# Shaping a nanobody against archease

The target is archease from Acidobacteriota, possibly just one domain of the protein. The site spans a helix around target residues F71 to E74, the stretch from R94 to Q105, and a patch near D38.

Target sequence: MRRLLDHTADLRAEIEAPDLDALHAEAAALVRETLVGDSPVAGRVERRLAREGEDDAERFFRFVRELVYLFDAEGFLPSSARIEGDEVVVAGERFEPARHVAERQVKALTRHRFRFESGPGGARAELVFDL

Starting nanobody: QVQLQESGGGLVQAGGSLRLSCAASGRTESIAFIGWFRQAPGKEREFVTAIMWGGSFRNYADSVKGRFTISRDNAKNTAYLQMNSLKPEDTAVYYCAGQGLRASLKPGDLFYWGQGTQVTVSS

Predicted structure:
């Protein structure tokens, strides 16, 4: 489940999933929807991203930040994500003007109002994108 | 809306170079991508290249990779297409084109085109 919470200069979103792996899939979908809305994104290539950080919250924050960076640097659009050991495997493809419509510009993922919880009852996060 | 004014076309011998310019005016803060398409006589318009306005990403058609370079000067709201090692098959009308950010624009304002400029490469 994904929900946009604010419509100002920042974009605030809440996501939740049954577990941490599914939360990474929700985060990939959120980034895709933020960048290109409902444009279809095929899983043409895979990227393997190291899970870096002291705890799950920091590793998750850095994962989402890396997705934003990959679009800025390479035009990469995620279609799906899963955890494999110490990596997140992300499928997706490069932005193509003939196939995708840019929805928003995202300058950064901010730490302002970042929230993260993960445990036996599920996983959730609140994310703020600087637009 | 965004208006695109093109310049830099002309006649050049094979192996030569040309630089096209595309100056944007109007609601330039809404630009997502600027690029070029081209149309040769009797052919459909084809994608050449595009540059992300707020980032580093550039896309090139296979037929021009290594020969064409797209760049931008955001202070002047202008994109440039450097065309090197030109071939007769590059002869076409070149159209600057743009895509805006959908969240910022009305549907009718999302895509915009320049008037086109002729590039002719003689053998």
């Amino acid at each position: 489940m994904r929900r946009l919470l604010d419509h100002t200069a920042d974009l605030r979103a809440e996501i939740e999933a049954p577990d941490l792996d599914a939360l990474h899939a929700e985060a990939a979908a959120l980034v895709r929807e933020t960048l290109v809305g409902d444009s279809p994104v095929a899983g043409r290539v895979e990227r393997r991203l190291a899970r870096e950080g002291e705890d799950d919250a920091e590793r998750f924050f850095r994962f989402v930040r890396e997705l934003v960076y990959l679009f800025d640097a390479e035009g990469f659009l995620p279609s799906s994500a899963r955890i494999e050991g110490d990596e997140v495997v992300v499928a997706g493809e490069r932005f193509e003007p003939a196939r995708h419509v840019a929805e928003r510009q995202v300058k950064a993922l901010t730490r302002h109002r970042f929230r993260f919880e993960s445990g036996p009852g599920g996983a959730r996060a609140e994310l703020v994108f600087d637009l | 809306q965004v208006q695109l004014q093109e310049s830099g076309g002309g006649l050049v011998q094979a192996g030569g170079s040309l630089r096209l310019s595309c100056a944007a005016s109007g609601r330039t803060e809404s630009i997502a991508f600027i690029g070029w398409f081209r149309q040769a006589p009797g052919k459909e318009r084809e994608f050449v290249t595009a540059i992300m306005w707020g980032g580093s990403f550039r896309n090139y058609a296979d037929s021009v990779k290594g020969r064409f370079t797209i760049s931008r000067d955001n202070a002047k709201n202008t994109a440039y297409l450097q065309m090197n090692s030109l071939k007769p098959e590059d002869t076409a009308v070149y159209y600057c084109a743009g895509q805006g950010l959908r969240a910022s624009l009305k549907p009718g304002d999302l895509f915009y085109w320049g008037q086109g400029t002729q590039v002719t490469v003689s053998s």

Every structure and binding outcome here is computed from a model of the interface, not measured. Numbering is sequential along each chain, with no antibody scheme. Each variant is compared with the baseline, the best design so far, and mutations are always in the nanobody.

1. What do F57K and F111M do? In CDR2, F57 lies against target E74, G75 and R94 and shares a backbone hydrogen bond with D72. In CDR3, F111 grazes target V101. Prediction: the variant is a much poorer predicted binder. No reliable pose emerges, but swapping a ring for a positive charge near target R94 could be costly.

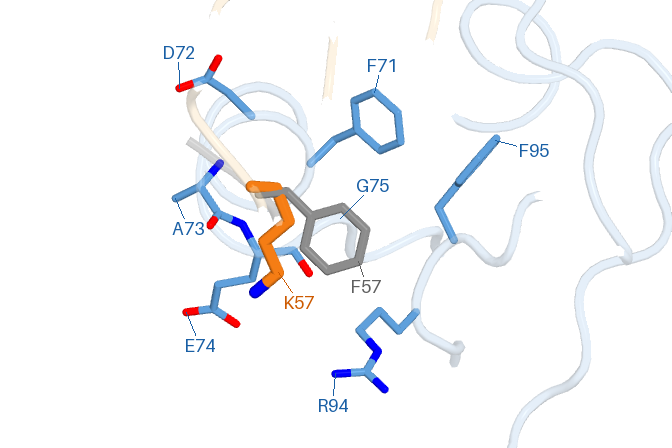
F57K laid onto the earlier pose near target E74, G75 and R94, with the old side chain gray, the new one orange and target residues blue. Here and below, any dashes link polar atoms that lie close in one sampled model; some don't hold up in repeat predictions, and the text doesn't count them.

2. What if F111M comes with S56V instead? The backbone of CDR2's S56 hydrogen-bonds to target D72. Prediction: the pair is predicted to be severely damaging. The model cannot place the binder confidently. F111M is common to both variants so far, though neither isolates it.

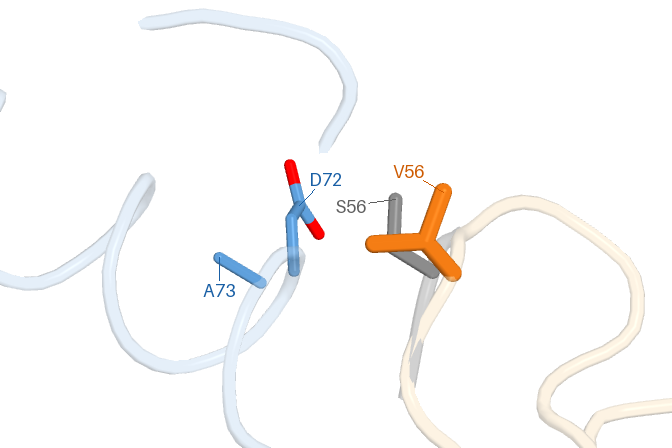
S56V beside target D72 and A73.

3. How does CDR3 take Q99F and L101Y? Q99 hydrogen-bonds to the backbone of target A102, while L101 rests on target E103, R104 and Q105. Prediction: this is a poorer predicted binder. The new tyrosine adds contact with target A102, but the phenylalanine trades the hydrogen bond for packing on target P97. That lost bond may outweigh the gains.

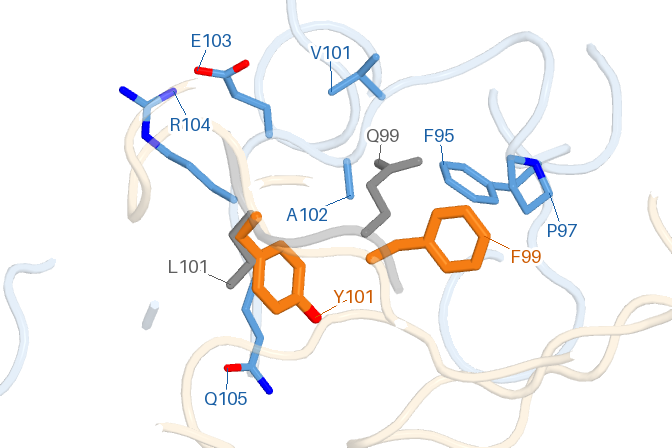
Q99F and L101Y with target P97 and A102 to Q105.

4. What about F33V with Q99W? F33, in CDR1, packs against target F95, and Q99 bonds to the target backbone at A102. Prediction: the mutations are predicted to be highly damaging. There is no dependable pose, though removing an aromatic contact and a polar side chain could both hurt.

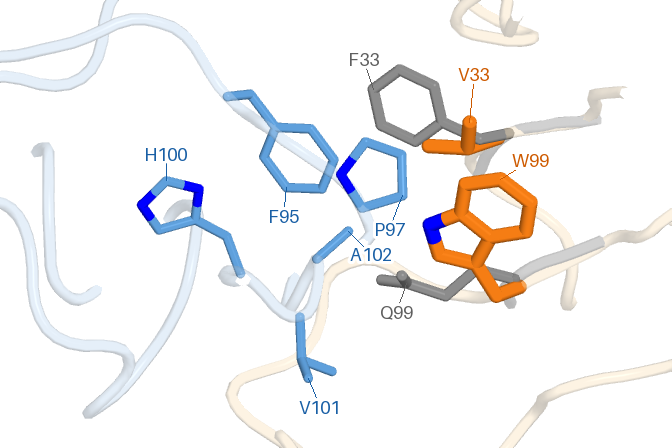
F33V and Q99W laid onto the earlier pose near target F95 and A102.

5. What follows from G54A and F57Y in CDR2? G54 brushes target D72 and Q105, and F57 covers target E74, G75 and R94. Prediction: the variant is a better predicted binder and becomes the baseline. Y57 keeps those contacts, packs on target F95 and hydrogen-bonds to its backbone. Binder N59 also bonds to that backbone, and framework F47 meets target P97. A54 remains peripheral, so the added hydroxyl is the likelier explanation, although it is not tested alone.

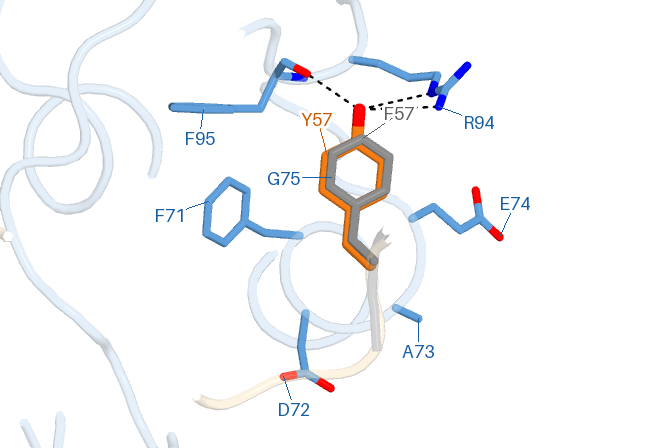
F57Y among target E74, G75, R94 and F95.

6. What happens with Y57F and L101T? Y57 carries the bond to target F95, and L101 now lies on target R104 and Q105. Prediction: a much poorer predicted binder results. Both contacts between the ring and target F95 disappear. The threonine still touches its target neighbors, but binder Q99 loses a bond to target H100. The missing hydroxyl and the smaller side chain may each contribute.

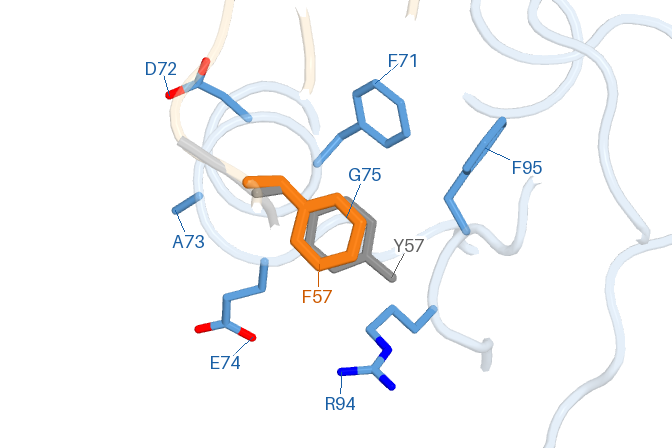
Y57F near target R94 and F95.

7. How do M52D and R102W fare? CDR2's M52 packs on target F71 and D72. CDR3's R102 forms salt bridges with target D38 and E103 and pairs with the backbone of A102. Prediction: they are predicted to be very damaging. No trustworthy pose remains. Plausibly, aspartate repels target D72, and tryptophan cannot replace the salt bridges.

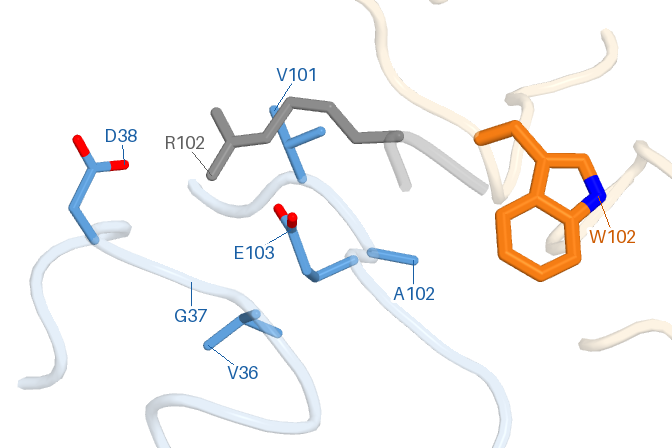
R102W laid onto the earlier pose near target D38 and E103.

8. What of A54V and Y57I? A54 skims target D72 and Q105, while Y57 reaches from target E74 to F95. Prediction: the variant is a far poorer predicted binder. Its placement is uncertain, but isoleucine offers neither a flat ring nor a hydroxyl, and valine might crowd the loop.

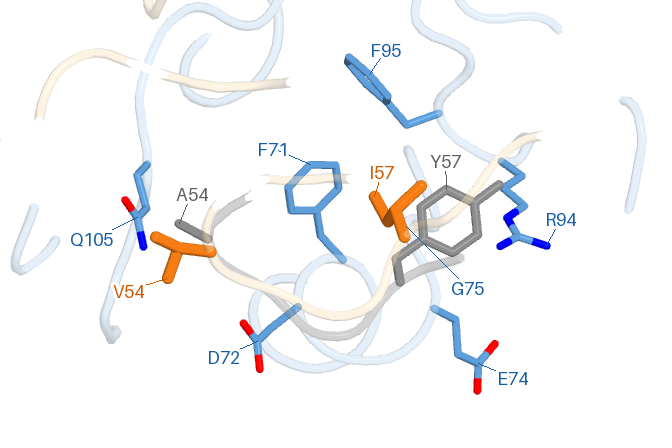
A54V and Y57I with target D72, R94, F95 and Q105.

9. What changes with A50P and G55R? In CDR2, A50 lightly touches target P97, and G55 does the same at target D72. Prediction: the pair is predicted to be strongly damaging. The model settles on no pose, and such faint contacts explain little. Adding proline or removing glycine could distort the backbone.

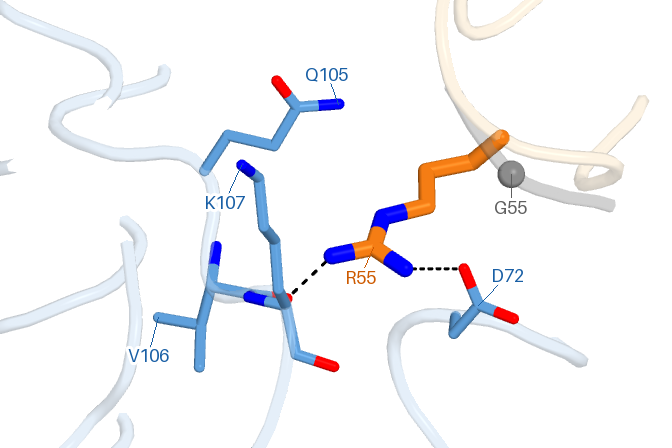
G55R near target D72, Q105 and K107.

10. How about S56L and A103K? S56 makes a backbone bond to target D72. CDR3's A103 packs on target E103 and pairs with its backbone. Prediction: the mutations are predicted to be tolerated, with about the same result, so the baseline stays. Both backbone bonds survive. The lysine gains a salt bridge to target E103 but sits near positive target R104, and the two effects may cancel.

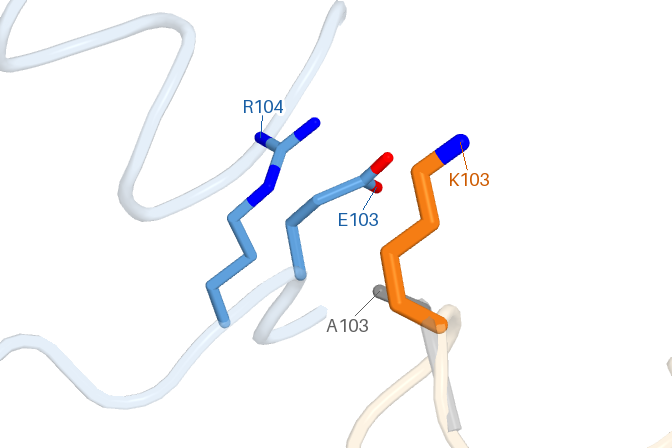
A103K beside target E103 and R104.

11. What does L101T do alongside A103L? L101 contacts target R104 and Q105, and A103 pairs with the target backbone at E103. Prediction: this is a considerably poorer predicted binder. The new leucine packs on target E103 and R104 but loses the backbone bond, and binder R102 slips off target V101. Weaker backbone pairing is one possible cause, and the recurring L101T is another.

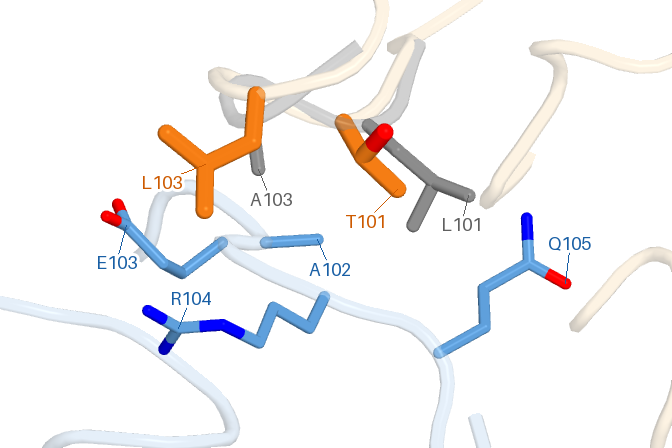
L101T and A103L along target A102 to Q105.

12. What comes of Y57V and N59F? Both original CDR2 residues hydrogen-bond to the backbone of target F95. Prediction: the combination is predicted to be heavily damaging. The valine touches only target E74, while the phenylalanine packs on target F95 and P97. That packing apparently cannot offset losing both bonds to F95 and the backbone bond to target D72.

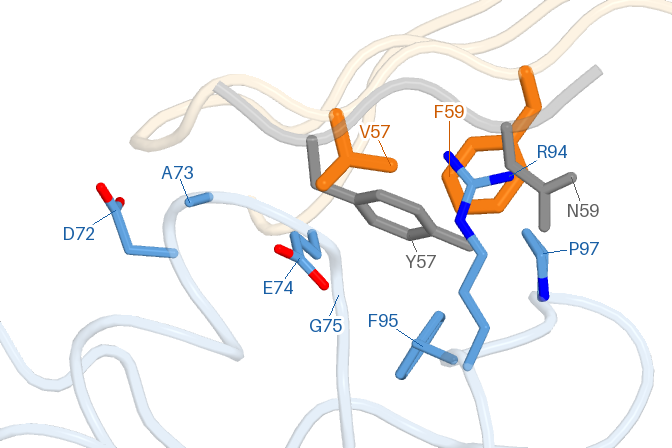
Y57V and N59F near target E74, F95 and P97.

13. And G55E with L101M? G55 just reaches target D72, and L101 leans on target R104 and Q105. Prediction: the variant is a much poorer predicted binder. It has no convincing pose. Glutamate may repel target D72, or the loop may need glycine, which would also fit variant 9.

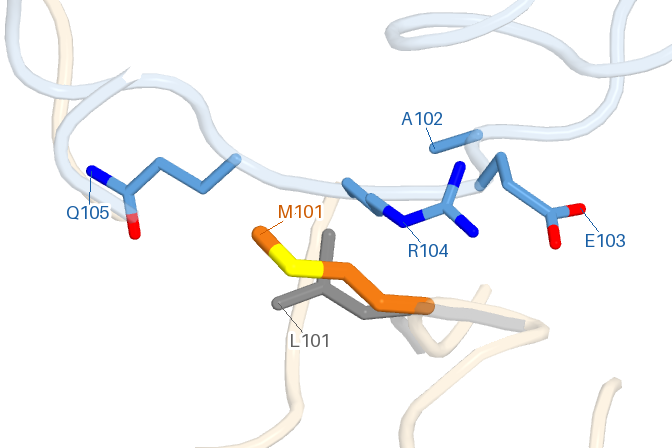
L101M beside target E103, R104 and Q105.

14. How do Q99M and A103R play out? Q99 bonds to the backbone of target H100 and A102 and packs on V101. Binder A103 pairs with target E103. Prediction: they are predicted to be very damaging. The methionine shifts to target F95 and P97, without the hydrogen bonds. The arginine makes the same contacts as the tolerated lysine in variant 10, which points suspicion at Q99M.

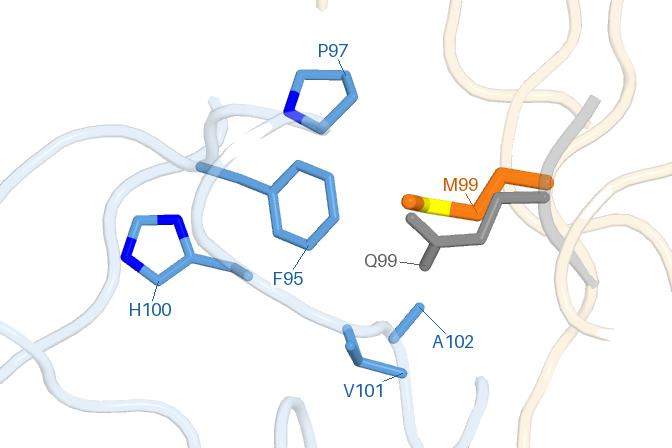
Q99M among target F95, P97, H100 and A102.

15. What if N59F is paired with Y57F? Y57 and N59 each bond to the target backbone at F95. Prediction: the result is a far poorer predicted binder. Both new rings touch target R94, but the bonds to F95 and the backbone bond to target D72 vanish. Aromatic bulk alone seems insufficient here.

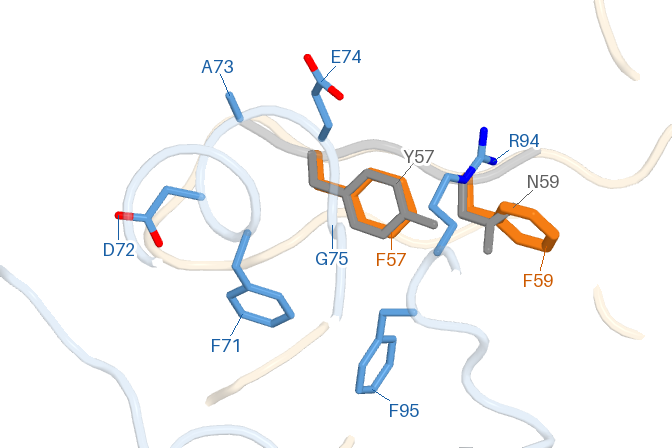
Y57F and N59F near target R94, F95 and P97.

16. What do Y57G and A103E bring? Y57 covers target E74, G75, R94 and F95, while A103 rests on target E103. Prediction: the pair is predicted to be severely damaging. No credible pose appears. Glycine removes the whole ring, and the new glutamate would probably face the target's own.

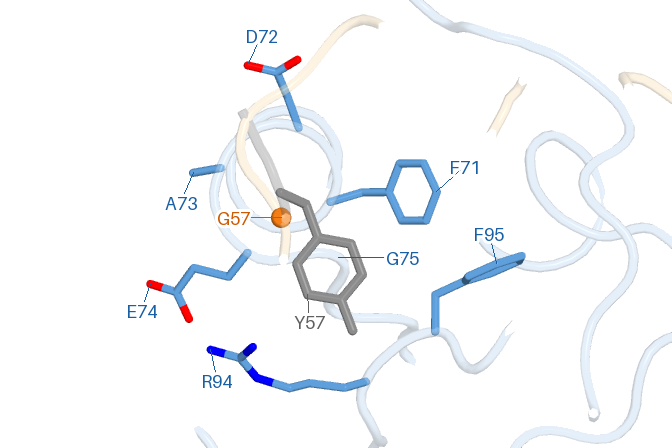
Y57G near target E74, G75, R94 and F95.

17. What about A54S and L110V? A54 grazes target D72 and Q105, and CDR3's L110 grazes target V101. Prediction: this variant is a much poorer predicted binder. The model cannot dock it with confidence, and the marginal contacts do not explain why.

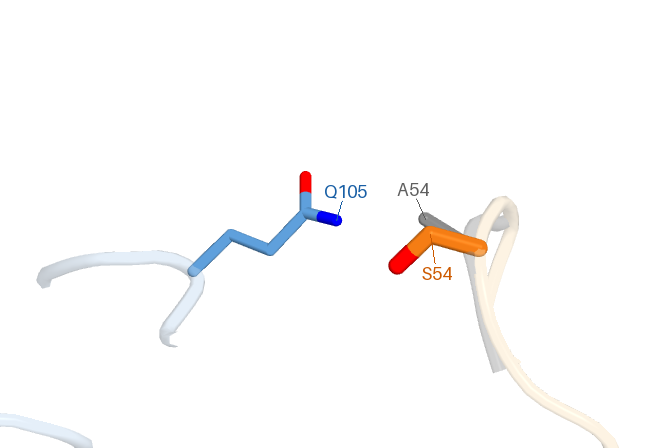
A54S laid onto the earlier pose near target Q105.

18. How do S56P and L101Y fare? S56 has its backbone bond to target D72, and L101 sits on target R104 and Q105. Prediction: they are predicted to be advantageous and are carried forward. The proline packs on target D72 and A73, although positions 56 and 57 both lose their backbone bonds to D72. The tyrosine spreads across target A102 to Q105, and binder F33 gains target F71. Broader packing may explain the gain, but neither mutation is isolated. L101Y also appeared in variant 3, so its companions seem to matter.

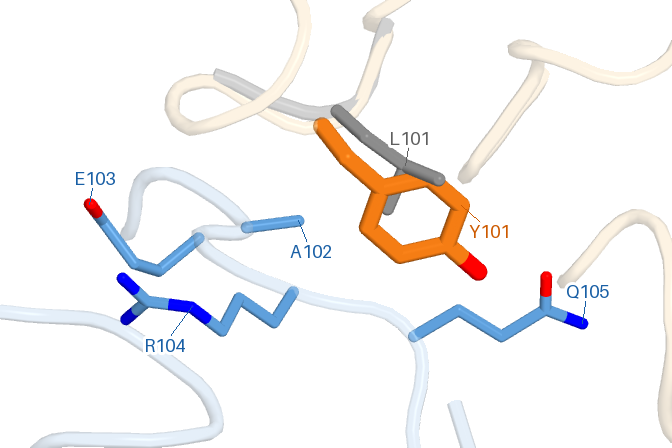
L101Y along target A102, E103, R104 and Q105.

Variant 18 is the best design overall, carrying G54A, S56P, F57Y and L101Y. It is a far better predicted binder than the start, with a confidently modeled interface.

Final nanobody: QVQLQESGGGLVQAGGSLRLSCAASGRTESIAFIGWFRQAPGKEREFVTAIMWAGPYRNYADSVKGRFTISRDNAKNTAYLQMNSLKPEDTAVYYCAGQGYRASLKPGDLFYWGQGTQVTVSS

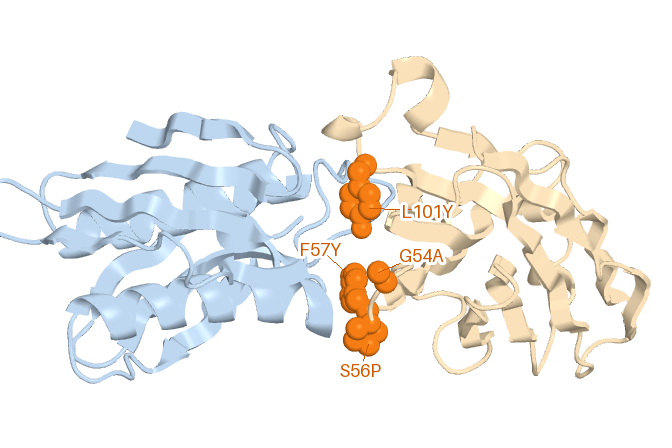
The whole final complex, with the target pale blue, the nanobody pale orange and the side chains that differ from the start as orange spheres.

## What this target wants

The predictions favor polar partners for the target's exposed backbone: binder Y57 and N59 at target F95, and binder Q99 at target A102. Position 57 appears to need both a ring and a hydroxyl. Binder R102 supplies positive charge to target D38 and E103, and binder A103 continues the backbone pairing. Lysine is tolerated there, at least alongside S56L.

Around these bonds, the predictions favor packing from binder F33 and M52 on target F71, from binder F47 and A50 on target P97, and from binder P56 on the helix. Binder position 101 seems to suit a large side chain, tyrosine in the best design, lying along target A102 to Q105.

They disfavor hydrophobic replacements at binder positions 59 and 99, threonine at 101, losing G55 or R102, and new acids near target D72 or E103. Since every variant carries two mutations, these preferences remain inferences.